Engineer: The target is an AMP-binding enzyme from Actinomycetes, possibly one domain of it: MVHLGRLDHQVKVRGYRVELGEIEAALRAHPGVVDAVVLAIPGDDGEVELVAACTGEVGDTDEVLTALSARLPAYMVPRTVAAFDLLPLNQNGKVDRKALGATLAGAVR

The starting nanobody, numbered sequentially along its chain, is: QVKLEESGGGLVQAGGSLRLSCAASERLFDDDVVAWFRQAPGAEREFVAVITIGSGSTYYADSVKGRFTISRDNAKVTVYLQMNNLKREDTAVYFCAVDTNDPAADLIIYLDYWGQGTQVTVSS

The predicted pose of the binder on its target:
């Protein structure tokens, strides 16, 4: 089956192809979430990890993760969700994924 | 391959100021980002600040907001971290790192080049 639209946001996570936009859409459907971005970053074991950033009146981010776990297959659920007042934007007013990635980068394992 | 060199660290009294520099060996492009991180003894490395080279847009960790300012001088290929009103908890080795990956081609977000670090020690 051919995906319509952008395919540049598909990543391989533990052997599965994951469309980041599907996770973002699920996050934006959660009460209180205004915007959501999902990034793929290197994890401690050399495997890709998914991390999410949300804006809005999100409240308890663990509750957001719990709700996602009920809706999505386990391999699509982000490891963490971080709440932001504002996301970094590039010159075109789009989320600056590289700057956001730097804010979410953890200790090198 | 980009090489990064931090400088400007040292010993400073609480309430004082330091300016760190991160000099890159090669030209940086508009979509590149440069970030500062720090690592205190026994702690995990933590994000401090990031700047996007082309736009100059910045973002800061809450712990440094209002005290630290990241800036760049593209002609000198150098990024700065101005640190004011320093506190004991700011004591750490400070690293700069750059993400030079092509955002259209690279779906995995990572900082691909790191400096060696510069020590900042804030005395009480």
């Amino acid at each position: 089956m051919v995906h319509l639209g952008r395919l540049d946001h598909q990543v391989k996570v533990r052997g599965y192809r994951v469309e980041l936009g599907e996770i973002e859409a699920a996050l934006r459907a959660h009460p209180g979430v205004v915007d959501a971005v999902v990034l793929a970053i290197p994890g401690d074991d050399g495997e890709v990890e998914l991390v999410a950033a949300c804006t809005g009146e999100v409240g308890d981010t663990d509750e957001v993760l719990t709700a996602l776990s009920a809706r999505l297959p386990a391999y699509m659920v982000p490891r963490t969700v971080a709440a932001f007042d504002l996301l970094p934007l590039n010159q075109n007013g789009k989320v600056d994924r590289k700057a956001l990635g730097a804010t979410l980068a953890g200790a090198v394992r | 391959q980009v090489k990064l060199e931090e400088s400007g660290g040292g010993l400073v009294q609480a309430g004082g100021s330091l300016r760190l520099s991160c000099a890159a060996s090669e030209r940086l492009f508009d979509d590149d980002v440069v970030a500062w991180f720090r690592q205190a003894p026994g702690a995990e490395r933590e994000f401090v600040a990031v700047i996007t080279i082309g736009s100059g847009s910045t973002y800061y960790a809450d712990s440094v907001k209002g005290r630290f300012t990241i800036s760049r001088d593209n002609a000198k290929v150098t990024v700065y971290l101005q640190m004011n009103n320093l506190k004991r908890e700011d004591t750490a080795v400070y690293f700069c790192a750059v993400d030079t990956n092509d955002p259209a081609a690279d779906l995995i977000i990572y900082l691909d080049y790191w400096g060696q670090g510069t020590q900042v020690t804030v005395s009480s």

Analyst: All structures and effects on binding here are computed, not measured.

Engineer: What happens to binding when the binder carries Asn101Thr, Ala105Glu and Ile109Val in CDR3?

Analyst: It probably improves, so this becomes the parent. Thr101 and Val109 keep the backbone hydrogen bonds to target Lys98 and Ala40, position 105 still has no steady contact, and binder framework residue Phe37 gains packing on target Gly106. No mutation can be credited individually.

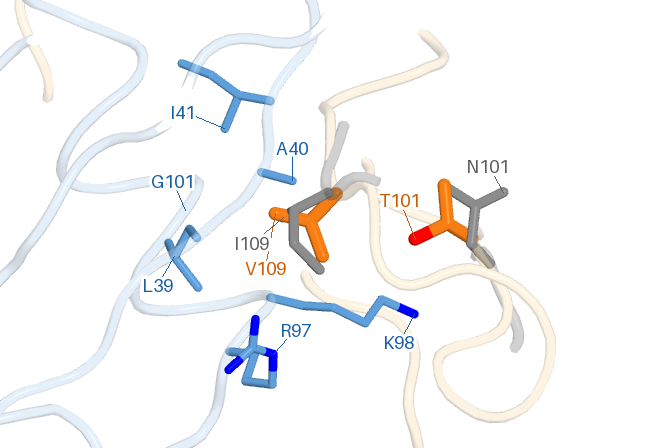
Ile109Val and Asn101Thr near target Ala40 and Lys98, with old side chains gray, new ones orange and target residues blue. Dashes in these pictures mark polar contacts in a single prediction; the text goes by what most predictions agree on, which may be fewer bonds.

Engineer: Are Asp31Thr, Asp99Ala and Thr101Phe together expected to increase affinity?

Analyst: No, a large decrease is expected, with no reliable pose. In the parent, all three positions hydrogen-bond to target Lys98 through the backbone, and Asp99 adds a salt bridge. Removing negative charge around that lysine may be the cause.

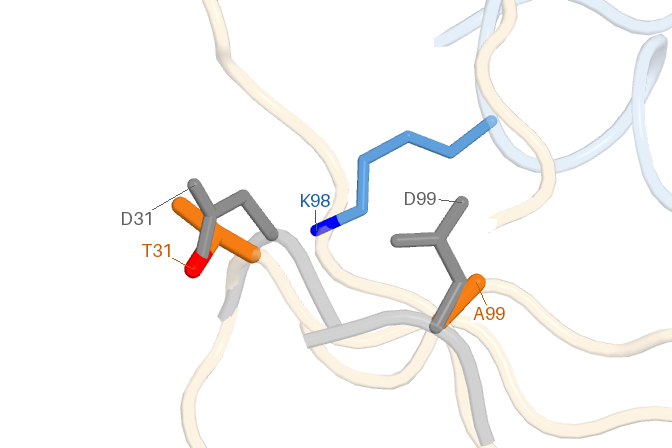
Asp99Ala and Asp31Thr laid onto the parent's pose beside target Lys98.

Engineer: Say what Val33Tyr, Thr101Lys and Leu107His do to the interaction.

Analyst: They are predicted to loosen it drastically, leaving the binder's placement uncertain. Val33 in CDR1 packed on target Lys98 and Ala99, and Leu107 on target Asp8 through Val11. Tyrosine may crowd the first site, and the new lysine may repel Lys98.

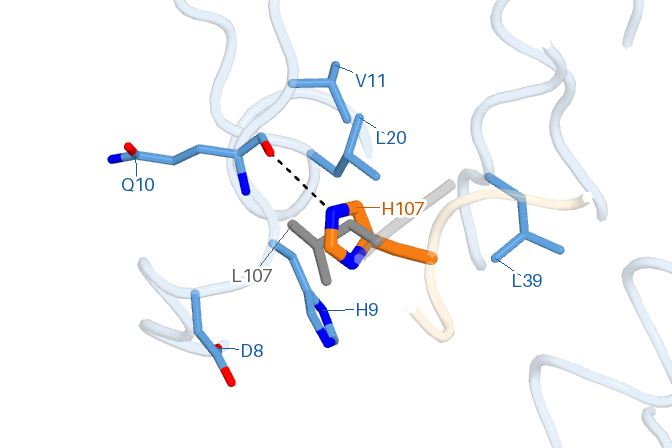
Leu107His with target Asp8, His9, Gln10 and Val11.

Engineer: Can I order Ser55Thr, Pro103Gln and Leu107Asn without worrying about losing binding?

Analyst: No, predicted binding drops. Thr55 in CDR2 still touches target Gln91, but Gln103 loses proline's contact with target Lys98, and Asn107 shifts to target Leu20, Leu39 and Ala40. Binder Asp31 gains a salt bridge to Lys98 while Asp99 loses its own, and Ile108 leaves target Ile41. This suggests a less favorable seating of CDR3.

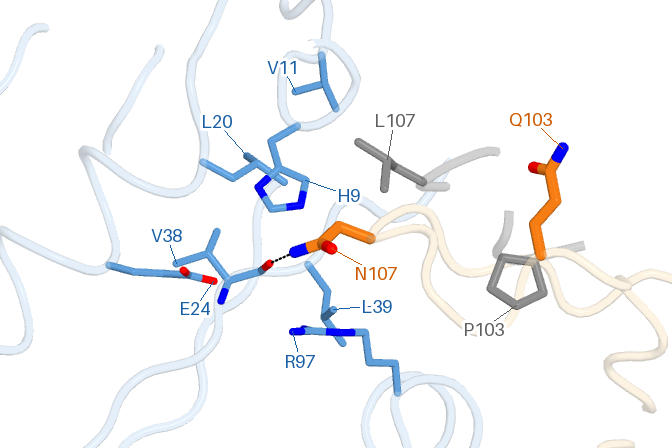
Leu107Asn and Pro103Gln near target His9, Val11, Leu20 and Leu39.

Engineer: How does Asp106Thr stack up against the parent?

Analyst: It is predicted to come out ahead and becomes the parent. Neither residue touches the target steadily at this CDR3 position, and binder Pro103 even loses packing on target Lys98, so the contacts don't explain the gain.

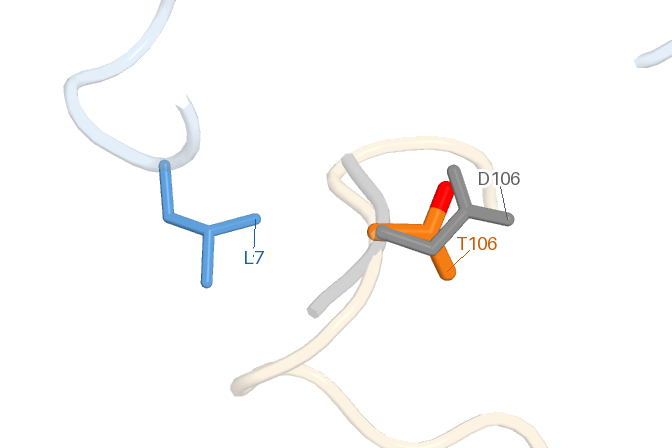
Asp106Thr with target Leu7.

Engineer: What happens with Asp31Asn, Val33Ala and Leu111Ile?

Analyst: Binding probably deteriorates sharply, and no dependable complex emerges. Asp31 and Val33 met target Lys98, while Leu111 in CDR3 lay against target Ala102. Losing charge and reshaping nonpolar contacts could each weaken the hold on that helix.

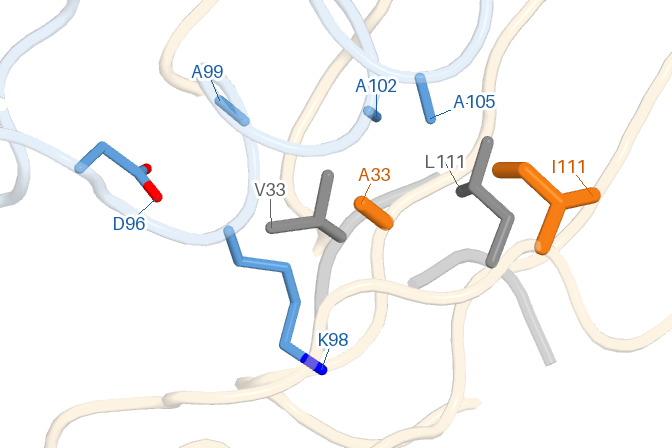
Val33Ala and Leu111Ile near target Lys98, Ala99 and Ala102.

Engineer: Is Ala104Trp expected to increase affinity?

Analyst: No, a steep decrease is expected. Ala104 had no steady contact. Tryptophan only grazes target Arg6, and binder Val109 loses its packing on target Lys98. The large ring may disturb CDR3 while gaining little in return.

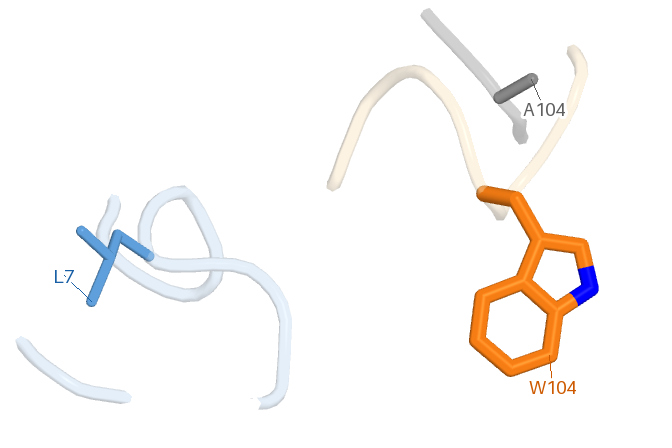
Ala104Trp with target Leu7.

Engineer: Say what Thr52Tyr, Thr106Trp and Leu107Asn do.

Analyst: They loosen the modelled interaction severely, and its geometry becomes unreliable. Thr52 in CDR2 hydrogen-bonded to target Asp96, Thr106 had no steady partner, and Leu107 rested on target His9 through Val11. Tyrosine's hydroxyl reaches much farther than threonine's and may miss Asp96, though either other mutation could be responsible.

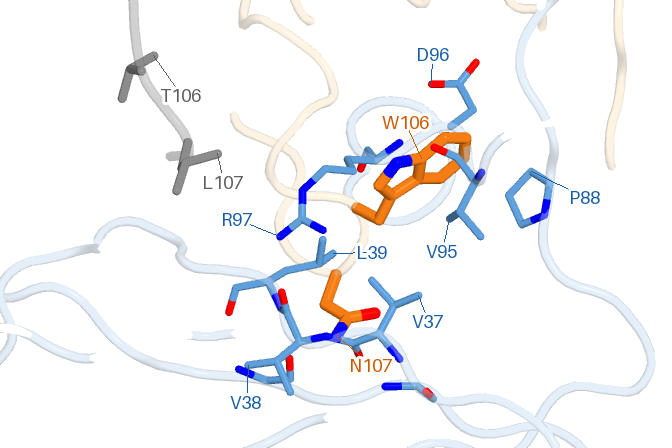
Leu107Asn and Thr106Trp laid onto the parent's pose, with target Val38, Leu39, Asp96 and Arg97.

Engineer: Can I safely order Val33Ala, Val50Ile and Leu107Ile?

Analyst: No, predicted binding falls heavily, with no credible pose. The valines covered target Lys98, Ala99 and Ala102, and Leu107 lay along target His9 through Val11. All the replacements are nonpolar, so shape may matter as much as hydrophobicity.

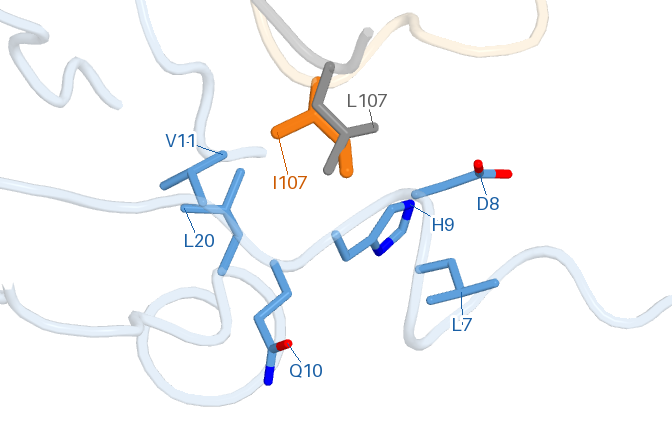
Leu107Ile with target His9, Gln10 and Val11.

Engineer: How do Thr100Asp, Glu105Leu and Tyr110Asn in CDR3 compare with the parent?

Analyst: Far behind in the prediction, with no clear binding mode. Thr100 brushed target Lys98, Glu105 had no steady contact, and Tyr110 packed on target Pro42. The culprit is unclear, but adding an acid near Lys98 doesn't rescue this combination.

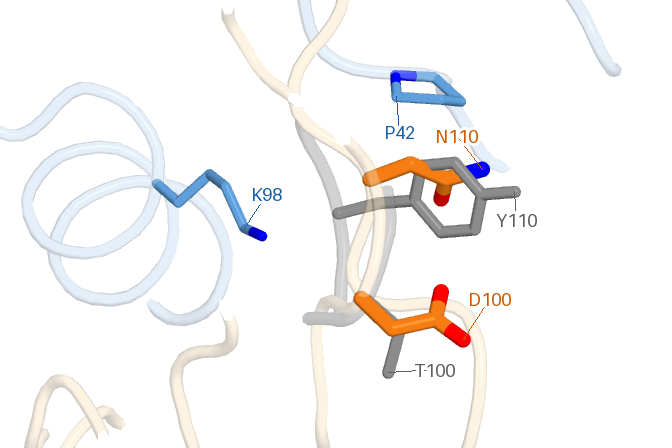
Tyr110Asn and Thr100Asp with target Pro42 and Lys98.

Engineer: What happens with Ser55Met?

Analyst: Binding probably deteriorates. Methionine reaches target Asn90 as well as Gln91, and binder Tyr59 trades target Thr103 for Ala99. However, binder Thr52 loses its hydrogen bond to target Asp96, and Val50 leaves target Ala99. The longer side chain seems to displace CDR2.

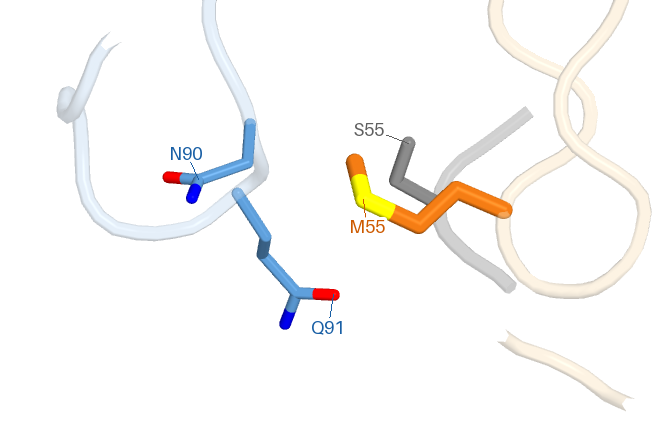
Ser55Met beside target Asn90 and Gln91.

Engineer: Are Val33Thr, Thr52His and Asp99Pro expected to increase affinity?

Analyst: No, a major decrease is expected, and the pose is unresolved. These positions supplied packing and a salt bridge to target Lys98, plus the hydrogen bond to target Asp96. Proline removes the charge and constrains the backbone, but all three mutations are suspects.

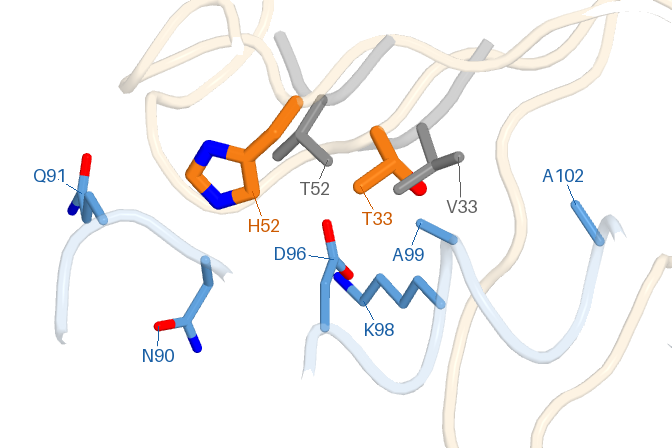
Val33Thr and Thr52His near target Asp96, Lys98 and Ala99.

Engineer: Say what Thr100Tyr does.

Analyst: It is predicted to loosen the interaction greatly, leaving no trustworthy pose. Threonine made only a glancing contact with target Lys98, so its importance may lie in shaping CDR3 between Asp99 and Thr101, which both engage that lysine.

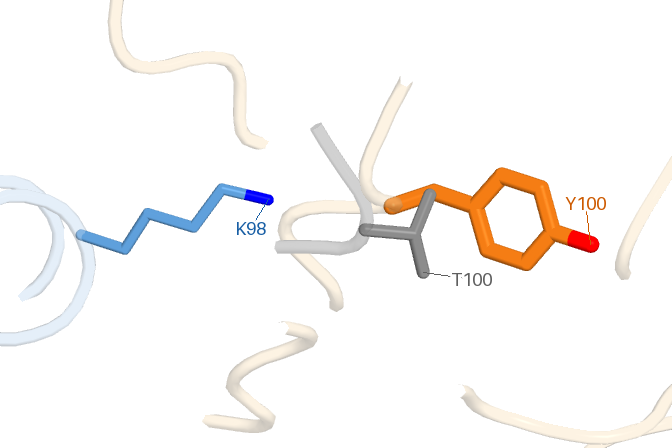
Thr100Tyr beside target Lys98.

Engineer: Can I order Pro103Leu, Leu107Gly and Tyr110Ser without losing binding?

Analyst: Yes, predicted binding improves, and this becomes the parent. Leu103 packs on target Lys98, which proline only skimmed. Binder Asp31 gains a salt bridge to that lysine, though Asp99 loses its backbone hydrogen bond to it. Gly107 gives up leucine's packing and merely brushes target Val11 and Ala40, while Ser110 still meets target Pro42. Glycine may let the loop settle around Lys98, but the gain belongs to the set.

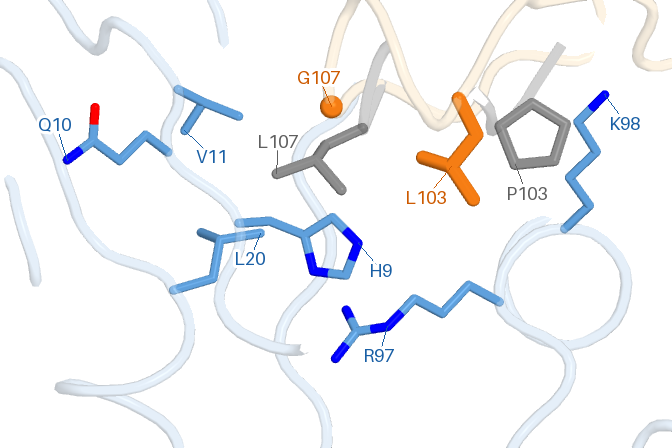
Leu107Gly and Pro103Leu near target His9, Val11 and Lys98.

Engineer: How do Thr101Tyr, Leu103Phe and Ile108Val stack up?

Analyst: Behind the parent, by prediction. Tyr101 keeps the backbone bond to target Lys98 and adds contact with target Pro42. But Phe103 moves from Lys98 to target His9 and Arg97, and the shorter Val108 keeps target Ala40 and Pro42 while losing Ile41 and Val48. Those losses plausibly outweigh the addition.

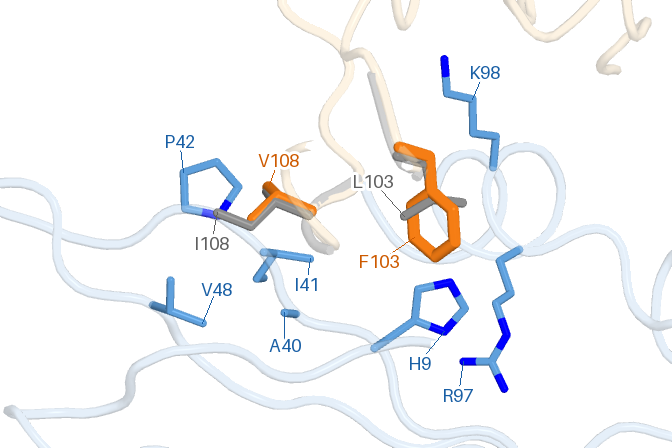
Ile108Val and Leu103Phe with target Ile41, Val48, Arg97 and Lys98.

Engineer: What happens with Asp31Arg?

Analyst: Binding probably stays about level, and the parent is kept. The backbone hydrogen bond to target Lys98 survives, although arginine puts a positive charge nearby and the salt bridges from binder positions 31 and 32 disappear. Those CDR1 salt bridges appear dispensable here.

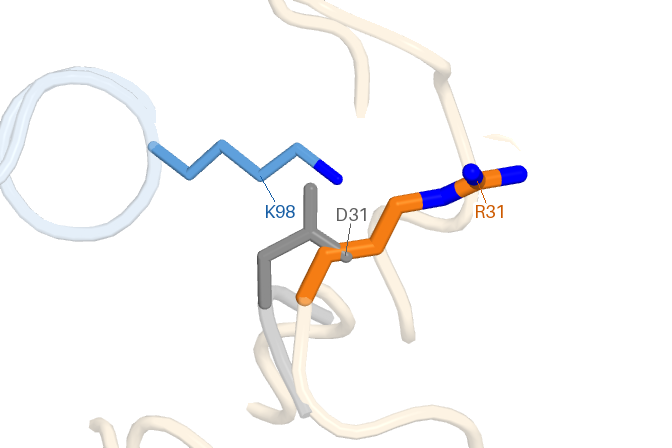
Asp31Arg beside target Lys98.

Engineer: Is Asp99Tyr expected to increase affinity?

Analyst: No, a large decrease is expected. Tyrosine packs on target Lys98 and Ala102 but cannot form the salt bridge. Binder Thr100 gains a backbone hydrogen bond to Lys98, while Thr101 and Leu103 lose contact with it, and Tyr59 loses its bond to the backbone of target Leu86. Aspartate's charge and small size both seem to matter.

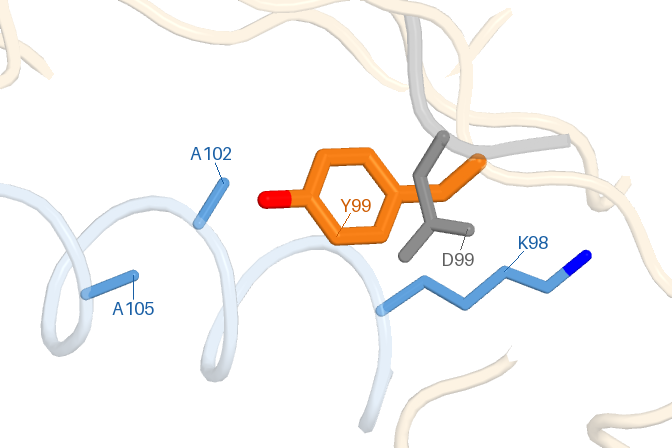
Asp99Tyr with target Lys98, Ala102 and Ala105.

Engineer: Which design is best overall?

Analyst: The one from step 14, predicted to bind far better than the start, with a confidently modelled interface. It carries Asn101Thr, Pro103Leu, Ala105Glu, Asp106Thr, Leu107Gly, Ile109Val and Tyr110Ser, all in CDR3.

Its sequence is: QVKLEESGGGLVQAGGSLRLSCAASERLFDDDVVAWFRQAPGAEREFVAVITIGSGSTYYADSVKGRFTISRDNAKVTVYLQMNNLKREDTAVYFCAVDTTDLAETGIVSLDYWGQGTQVTVSS

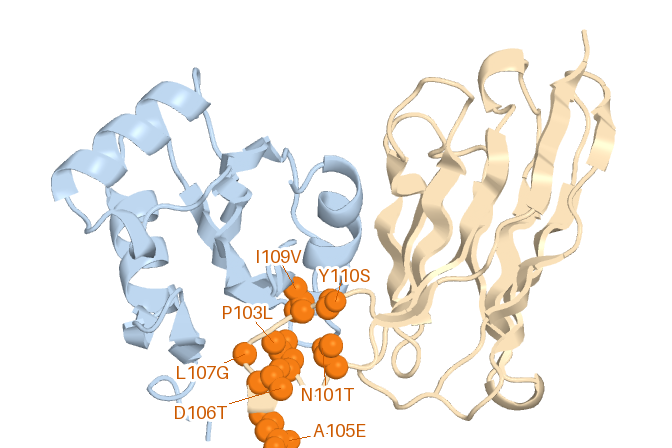
The whole final complex, with the target pale blue, the binder pale orange and side chains that differ from the start as orange spheres.

Engineer: What does this target want from a binder?

Analyst: The predictions favor surrounding target Lys98 with an acid at binder position 99, aliphatic side chains at 33 and 103, and backbone hydrogen bonds from 31 and 101. The charge at 31 looks negotiable.

The rest of that target helix, from Ala99 to Ala105, suits nonpolar cover from binder Phe37, Phe47, Val50 and Leu111. In CDR2, the predictions favor a short hydroxyl side chain at 52 for target Asp96, a small residue at 55 beside target Gln91, and Tyr59 against target Leu86 through Pro88. On the target's strands, they favor Ile108 reaching Ile41 and Val48, with the Val109 backbone paired to Ala40. Binder positions 107 and 110 can be small, at least alongside Leu103.

They disfavor added bulk at binder positions 55, 99, 100 and 104, even where it makes new contacts. Every step that changes Val33 or Thr52 also fares badly, though always with other mutations, so the case for keeping those two is less certain.